The target, a DUF1257 domain-containing protein from Paenibacillus, had this sequence: MSFVGTNVTSIRDEEALKEACKMLALTLHENGKARIHNGTIEADYVIKLDGPFDVGLIKEGETYSIQADWWAGHVAKVIGEKGSTLLQAYTAAATVNVARAQGKQIEMKRVENGDIKLILRAGA

The starting design, a 66-residue minibinder, had this sequence: MTEKEIKEIKKFLKKVLKSVYSPEEAEEILNKLMKQLYEIVKESPLGDIEIVVTGPNRISIRPVKE

Predicted starting complex, target first:
């Protein structure tokens, strides 16, 4: 059984996307095919997962949508429902990237409850 | 925290939010975060700030706990 679904996101920063995948220990490929129940889908980025299905990221205008087979929770257990875990990591990565580009000192810390804390140091 | 530092943090937050949210969401969240920053400055005039990412639509700032 297949349940391919699309989730619109505001992901637009490709470097932050790459960093988010690193944070989650996920393998990210450019221009590939994401596995679904009855075949594959073409995507601008593909996150390869251990389970039966992969995650596709498709650029639509300025932002990416998440397209994947959501059947049986295989994808959701890795990137969260509707990609929530991936988007959390993306938000954190985007914040770090912007801070460092502006010469700010920032440190990232994951906490036990799942939050990501970013410490922005007072100026030097 | 000086007015210059507050302005610099606002520019930083604005740029982050543009990378993460739609323009409408980004403006709304920026206003919320600036209110939080103002409270930090009032209670802790100089110090590090903590940006907490709880989920895809949840970002906040607060003072760093000693």
């Amino acid at each position: 059984m297949s349940f391919v679904g699309t989730n619109v996101t505001s992901i637009r920063d490709e470097e932050a996307l790459k960093e988010a995948c690193k944070m989650l220990a996920l393998t990210l490929h450019e221009n590939g095919k994401a596995r679904i129940h009855n075949g594959t889908i073409e995507a601008d980025y593909v996150i390869k997962l251990d389970g039966p299905f992969d995650v596709g990221l498709i650029k639509e205008g300025e932002t990416y949508s998440i397209q994947a087979d959501w059947w049986a929770g295989h994808v959701a257990k890795v990137i969260g429902e509707k990609g929530s875990t991936l988007l959390q990591a993306y938000t954190a990565a985007a914040t770090v990237n912007v801070a460092r580009a502006q010469g700010k000192q920032i440190e990232m810390k994951r906490v036990e409850n799942g939050d990501i804390k970013l410490i922005l140091r007072a100026g030097a | 925290m000086t007015e210059k530092e507050i302005k610099e943090i606002k520019k930083f937050l604005k740029k982050v939010l543009k990378s993460v949210y739609s323009p409408e969401e980004a403006e709304e969240i920026l206003n919320k975060l600036m209110k939080q920053l103002y409270e930090i400055v009032k209670e802790s005039p100089l110090g590090d700030i903590e940006i907490v990412v709880t989920g895809p639509n949840r970002i906040s700032i607060r003072p760093v706990k000693e």

The site combined a helix with the edge of a strand. The binder's first helix lay along the target's helix, with binder F12, V16 and V20 facing the stretch from target T91 to Q102. The binder's first strand paired with the target's strand, binder I49, I51 and V53 making backbone hydrogen bonds to target L120, L118 and I116. Alongside, binder D48 and E50 formed salt bridges with target R121 and K117.

All structures and binding effects described here were computed, not measured. Each candidate was made from the running best, initially the starting design, and compared with it.

## Candidate 1: F12W, K15L, Y21M

The F12W, K15L, Y21M variant was predicted to bind much less tightly than the running best. Binder F12 had nestled among target T95, V98, A99, Q102, K104 and L120, and tryptophan reached all but K104. Binder L15 still met target V98, and M21, like the tyrosine, only grazed target S10. The larger ring may have fitted poorly, but no substitution was tested separately.

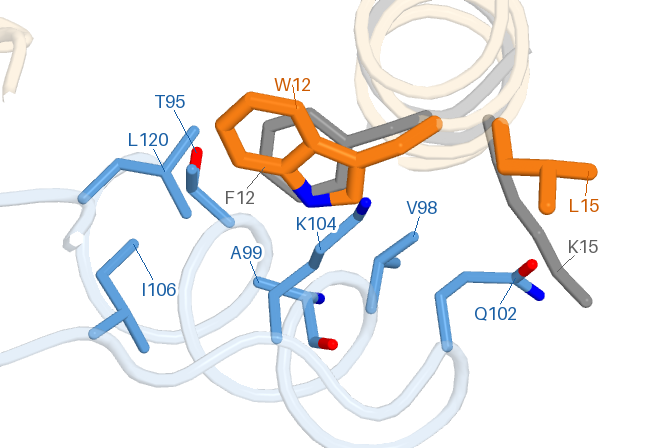
F12W and K15L near target T95, V98, A99, Q102, K104 and L120, with old side chains gray, new ones orange and target residues blue. The close-ups each come from a single predicted structure, whose polar contacts are dashed; a bond that most other predictions lack is treated as absent in the text.

## Candidate 2: F12I

With F12I alone, the modelled hold on the target was far looser than the running best's. Isoleucine kept target V98, A99 and Q102 but lost T95, K104 and L120. The smaller side chain probably left the hollow underfilled, and a new salt bridge from binder E8 to target K104 apparently could not compensate.

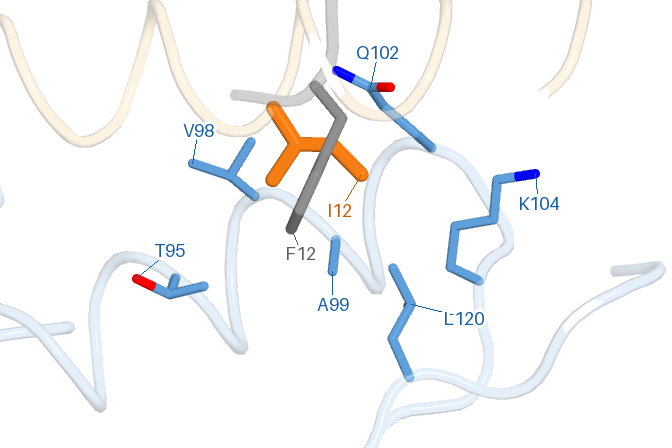
F12I beside target T95, V98, A99, Q102, K104 and L120.

## Candidate 3: E5Q, F12I, G55P

Combining E5Q, F12I and G55P gave stronger predicted binding, and this candidate became the running best. Binder I12 made the same reduced contacts as before, and Q5 only brushed target A122 and G123. Binder P55, however, rested against target Q88, which glycine had scarcely reached. Since F12I alone had fared badly, the gain presumably came from one or both of its companions.

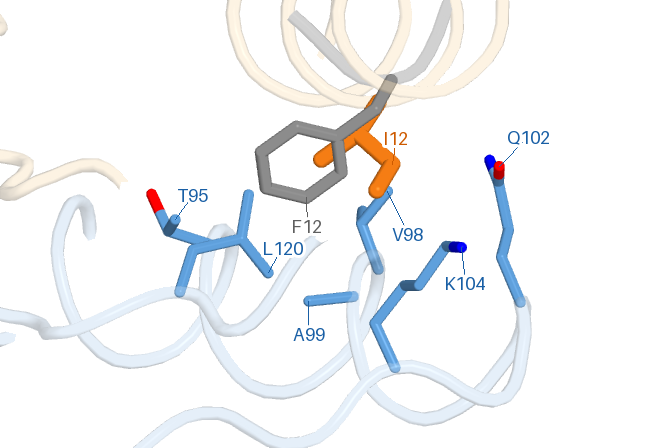
F12I, here in candidate 3, beside target T95, V98, A99, Q102, K104 and L120.

## Candidate 4: K4R

The K4R variant was predicted to bind about as tightly as the running best, which stayed in place. Neither lysine nor arginine at this position in the binder's helix made lasting contact with the target, and the charge was unchanged.

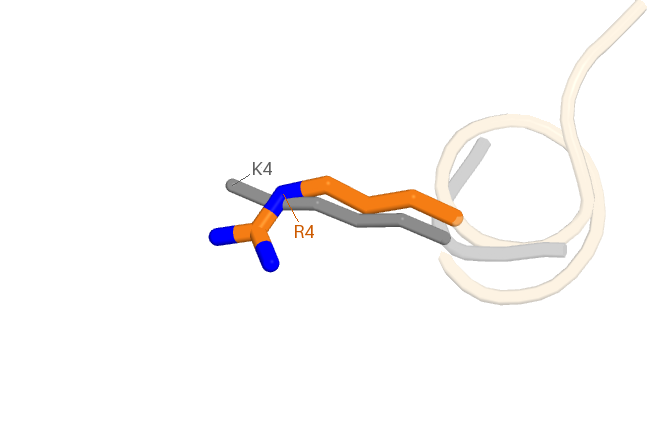
K4R, with no target residue close enough to draw.

## Candidate 5: K11Y, V52K, R62K

Judged against the running best, the K11Y, V52K, R62K variant had a looser predicted hold. Binder K52 gained a salt bridge to target D115, R62K removed a positive charge from beside target K117, and Y11 kept the contact with target Q102. These changes looked helpful or harmless and did not explain the result, though binder I49 did lose its side-chain contact with target L120.

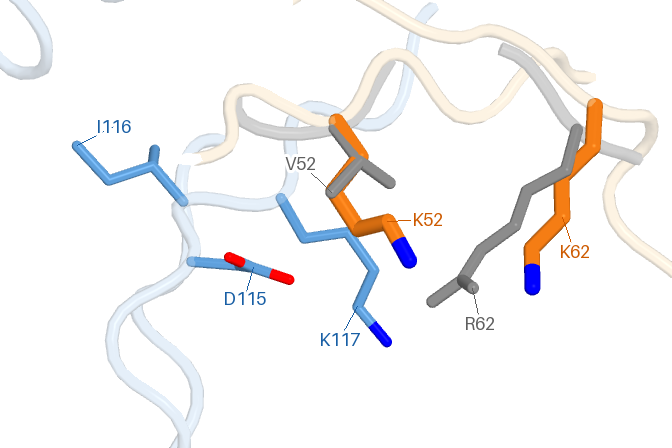
V52K and R62K near target D115, I116 and K117.

## Candidate 6: S22L, I49M, T54D

In the model, the S22L, I49M, T54D variant bound less strongly. Binder M49 kept its backbone hydrogen bond to target L120 but lost the side-chain packing. Binder T54 had hydrogen-bonded to target D115, whereas aspartate set negative charge beside negative charge. Either change could have hurt, while S22L gave up only a faint touch on target S10.

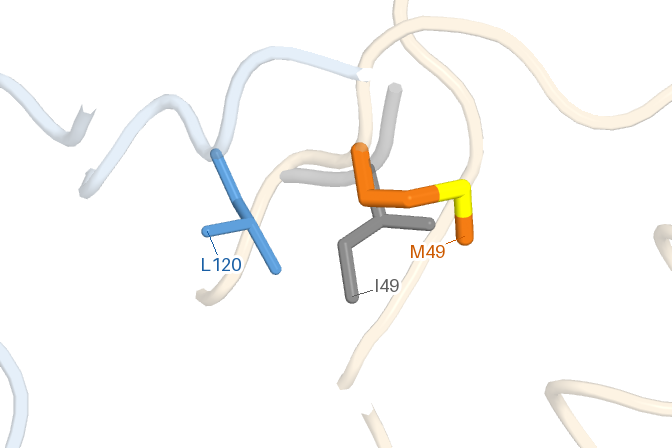
I49M beside target L120.

## Candidate 7: I12L, V20I, D48Y

The I12L, V20I, D48Y variant was expected to bind less tightly than the running best. Binder L12 traded target Q102 for L120, and I20 kept valine's contacts. Binder Y48 still lay against target R121, but aspartate's salt bridge and its hydrogen bond to the backbone of target A122 were gone. Those polar losses were a plausible, though unproven, cause.

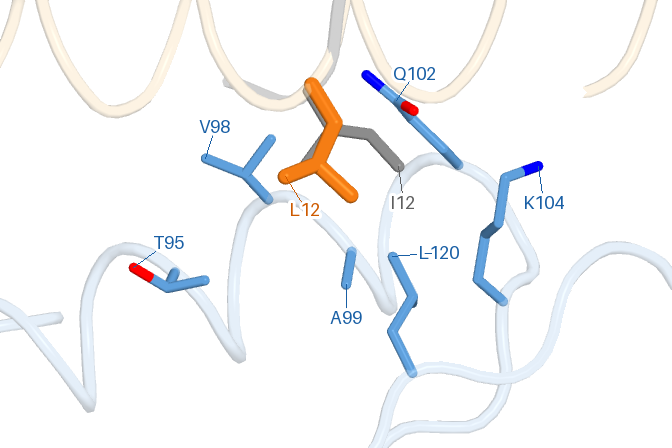
I12L among target T95, V98, A99, Q102, K104 and L120.

## Candidate 8: P55G

Reverting the loop with P55G left the computed hold far looser. Glycine hardly met target Q88, and neighboring hydrogen bonds vanished too: binder T54 to target D115, and the backbone bond from binder P56 to target Q88. Proline restricts the backbone, so it probably held this loop in a useful shape as well as adding contact. This result pointed to G55P as a major contributor in candidate 3.

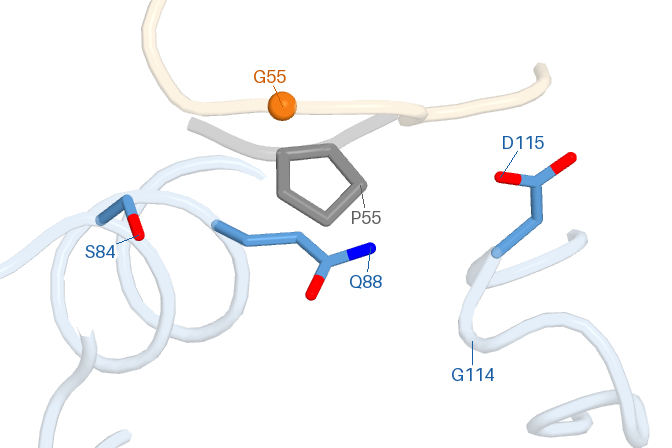
P55G near target S84, Q88, G114 and D115.

## Candidate 9: V20S

The V20S variant appeared, in the prediction, to bind far less strongly. Binder V20 had pressed against target T91 and made a backbone hydrogen bond to target S10, whereas serine only skimmed both. The backbone bond from binder K18 to target R12 also disappeared. Valine's nonpolar bulk probably helped seat this end of the helix.

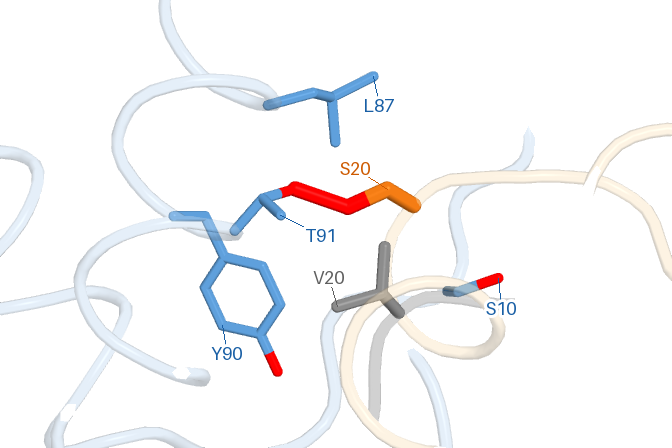
V20S near target S10, L87, Y90 and T91.

## Candidate 10: E8A, L46M, I59E

With E8A, L46M and I59E, the binder was predicted to bind much less tightly. Binder A8 could not make glutamate's salt bridge to target K104, and E59 put a charge where isoleucine had leaned on target T91, largely losing that contact. Binder L46 had had little contact to lose. The salt bridge and the nonpolar packing may both have mattered, but their effects could not be separated.

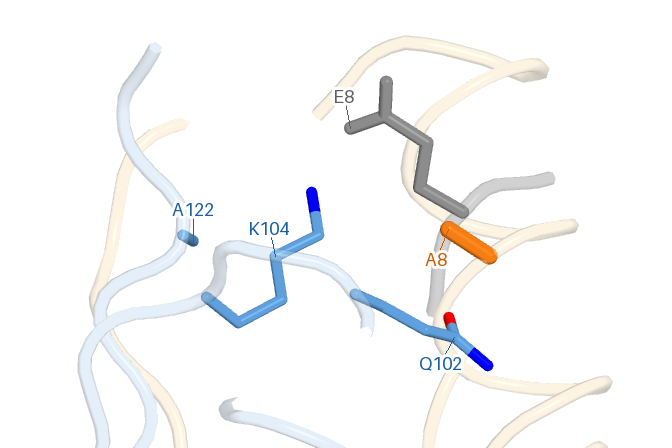
E8A near target Q102, K104 and A122.

## Candidate 11: I12R, G47T, N57Q

The modelled hold of the I12R, G47T, N57Q variant was far looser than the running best's. Binder R12 left target A99 and Q102, reaching instead to A101 and the backbone of N97, and the bridge from binder E8 to target K104 broke. Binder Q57 gained a hydrogen bond to target T91, while T47 stayed marginal. A charged side chain turning away from a largely nonpolar hollow was the likeliest problem.

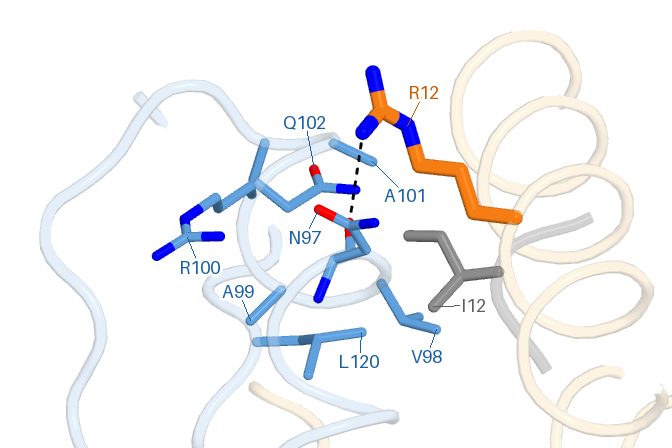
I12R near target N97, V98, A99, A101 and Q102.

## Candidate 12: I12H, V16M, I51D

The I12H, V16M, I51D variant was predicted to bind far less strongly. No reliable placement on the target emerged, so new contacts could not be read. The replaced residues had formed a nonpolar cluster against target T95, V98, A99, L118 and L120. Burying aspartate at binder position 51 would probably be costly, though any of the substitutions could have contributed.

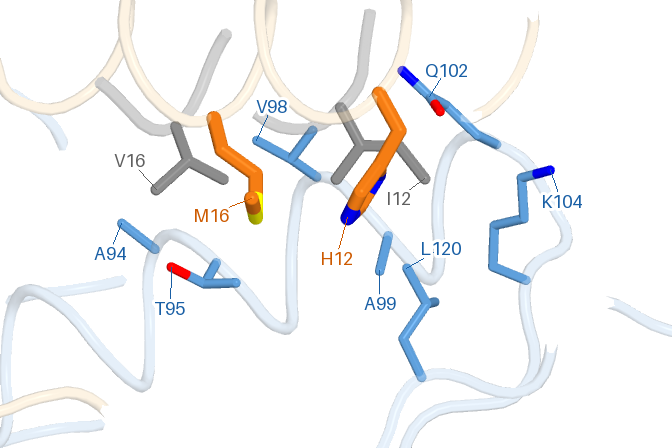
I12H and V16M near target T95, V98, A99, Q102 and L120.

## Candidate 13: I49R

The I49R variant was computed to bind much less tightly than the running best. The backbone hydrogen bond to target L120 survived, but binder positions 49 and 51 both lost their side-chain contact with that leucine. Strand pairing alone was apparently not enough, and a long, charged side chain seemed a poor partner for L120.

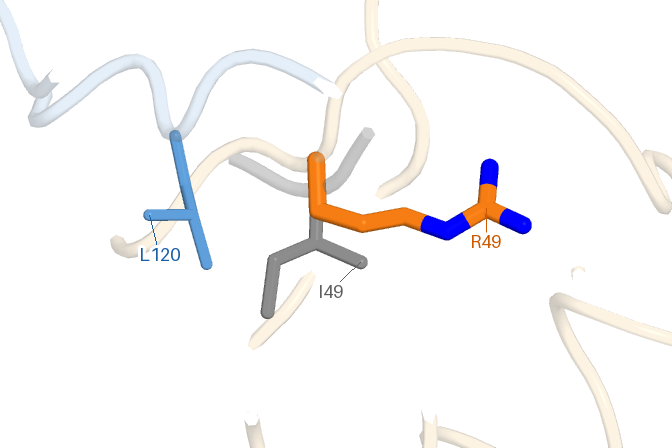
I49R beside target L120.

## Candidate 14: Q5I, S19W, L46Q

Against the running best, Q5I, S19W and L46Q together loosened the predicted hold. Binder W19 spread across target R12, D13, A94 and V98, and its backbone hydrogen bond moved from target Y90 to S10. Binder positions 5 and 46 remained peripheral. Meanwhile binder I49 and I51 lost their packing with target L120, so the added contact at one end may have cost the fit elsewhere.

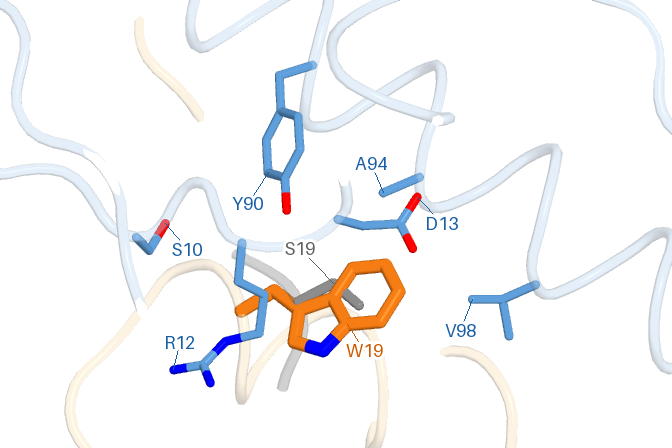
S19W among target S10, R12, D13, Y90, A94 and V98.

## Candidate 15: T54I

The T54I variant seemed, by prediction, to bind about as strongly as the running best, and was not kept. Isoleucine replaced threonine's hydrogen bond to target D115 with simple packing. That bond therefore looked dispensable, at least with another beta-branched residue in its place.

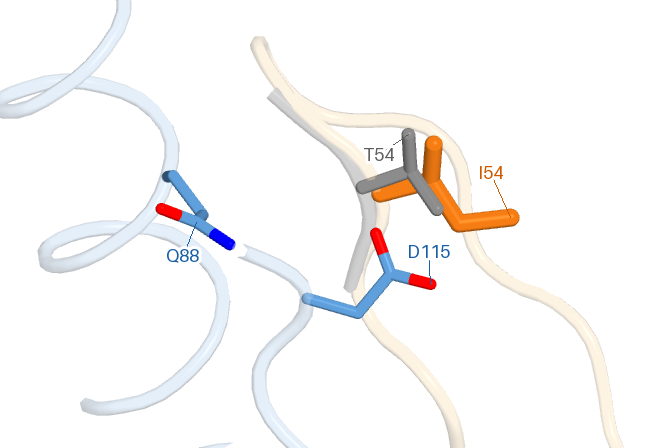
T54I near target Q88 and D115.

## Candidate 16: I49V

The I49V variant was predicted to bind more tightly and became the running best. Valine kept both the backbone hydrogen bond and the side-chain contact with target L120, so the contacts did not explain the gain. It is a methylene shorter than isoleucine and likewise suits strands, so it may simply have fitted more comfortably.

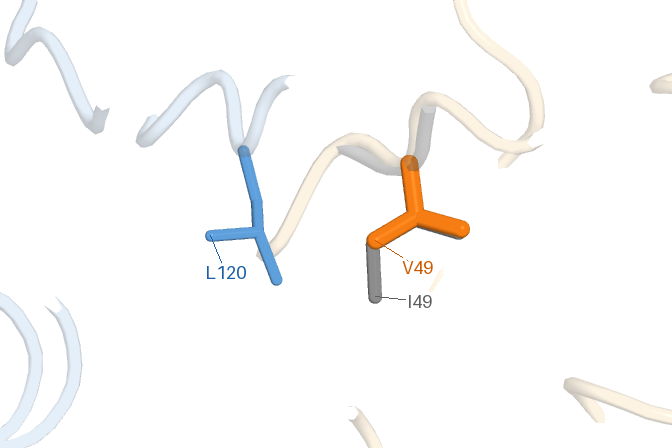
I49V beside target L120.

## Candidate 17: S19L

With S19L, the computed hold was neither firmer nor looser, and serine was retained. Leucine kept the backbone hydrogen bond to target Y90 and added contact with target R12 and D13. These charged loop residues probably offered little reward for a nonpolar side chain.

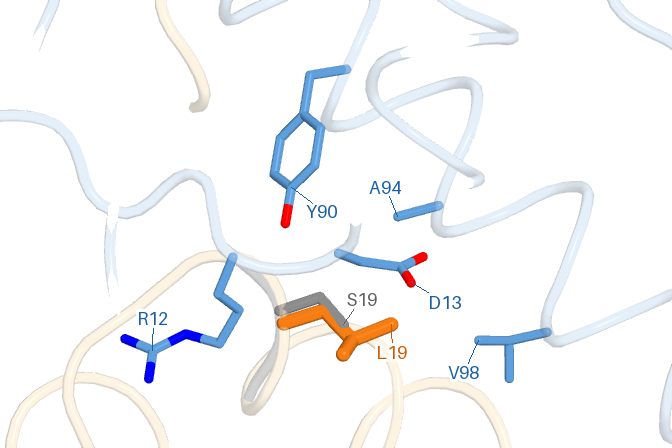
S19L near target R12, D13, Y90, A94 and V98.

## Candidate 18: V16Q

The model suggested that the V16Q variant bound far less strongly than the running best. Binder V16 had sat against target T95 and V98, whereas glutamine hydrogen-bonded to T95 and lost V98. The new bond probably could not repay the lost packing and the cost of taking a polar group out of water.

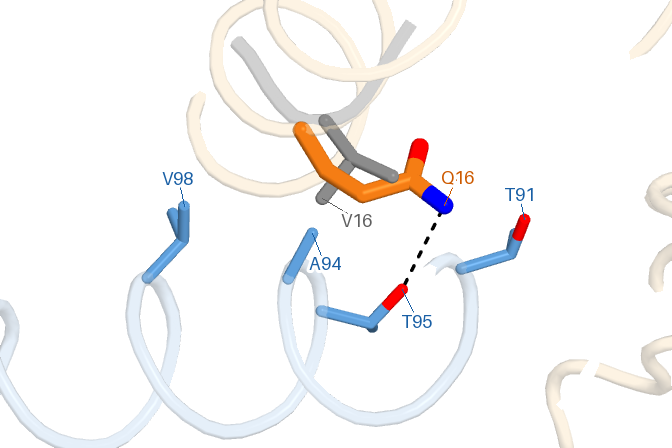
V16Q near target T91, A94, T95 and V98.

## Candidate 19: K4R, V20S, L46V

The K4R, V20S, L46V variant was predicted to bind much less tightly. Binder R4 and V46 had no lasting target contact. Binder S20 kept the backbone hydrogen bond to target S10 this time, yet again lost the packing against T91. Given the earlier results for K4R and V20S alone, that lost packing was the likeliest cause.

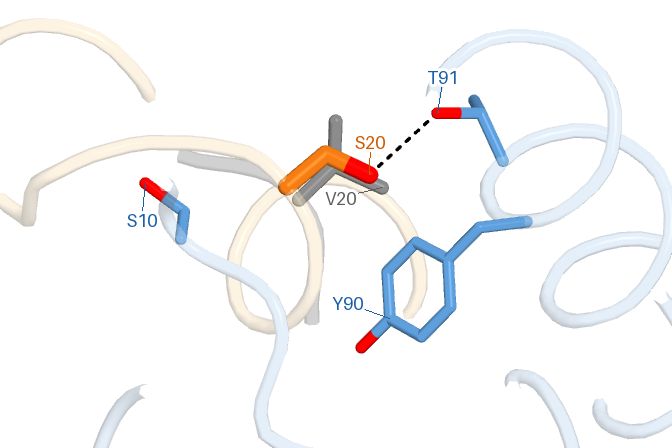
V20S near target S10, Y90 and T91.

## The resulting design

The best design overall was candidate 16, carrying E5Q, F12I, I49V and G55P. It had a confidently modelled interface and was predicted to bind far more strongly than the starting design.

Its sequence was: MTEKQIKEIKKILKKVLKSVYSPEEAEEILNKLMKQLYEIVKESPLGDVEIVVTPPNRISIRPVKE

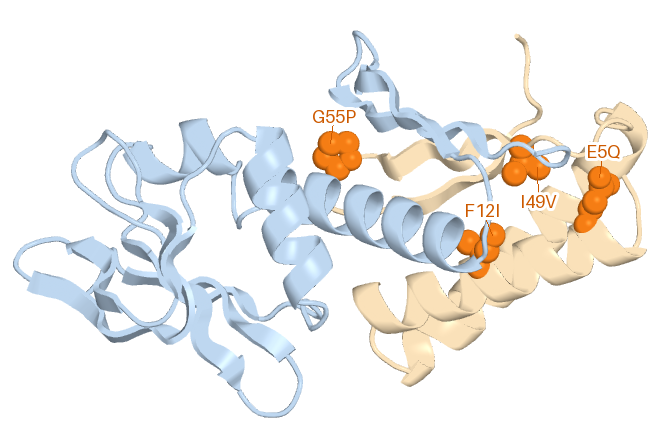
The final complex, with the target pale blue, the binder pale orange and side chains that differ from the start shown as orange spheres.

The predictions favored a nonpolar helix face against target T91, T95, V98 and A99, with valine at binder positions 16 and 20 and a hydrophobic residue at 12. Isoleucine served at 12 in the final design but was never shown to beat phenylalanine. On the binder's strand, they favored V49, I51 and V53 pairing with the target's backbone, with a compact, branched side chain at 49 against target L120. Proline at binder position 55, beside target Q88, was among the best-supported features.

Around this core, the favored designs kept acidic binder residues at 8, 48 and 50, facing target K104, R121 and K117, and nonpolar I59 against target T91, although none was tested alone. Binder positions 4, 19 and 54 each tolerated a substitution. The predictions argued against polar or charged side chains at binder positions 16, 20 and 49, and against glycine at 55. Less certainly, they disfavored charge at binder positions 12, 51 and 59, or an acid beside target D115. Extra hydrogen bonds or salt bridges did not rescue predicted binding when the nonpolar packing was lost.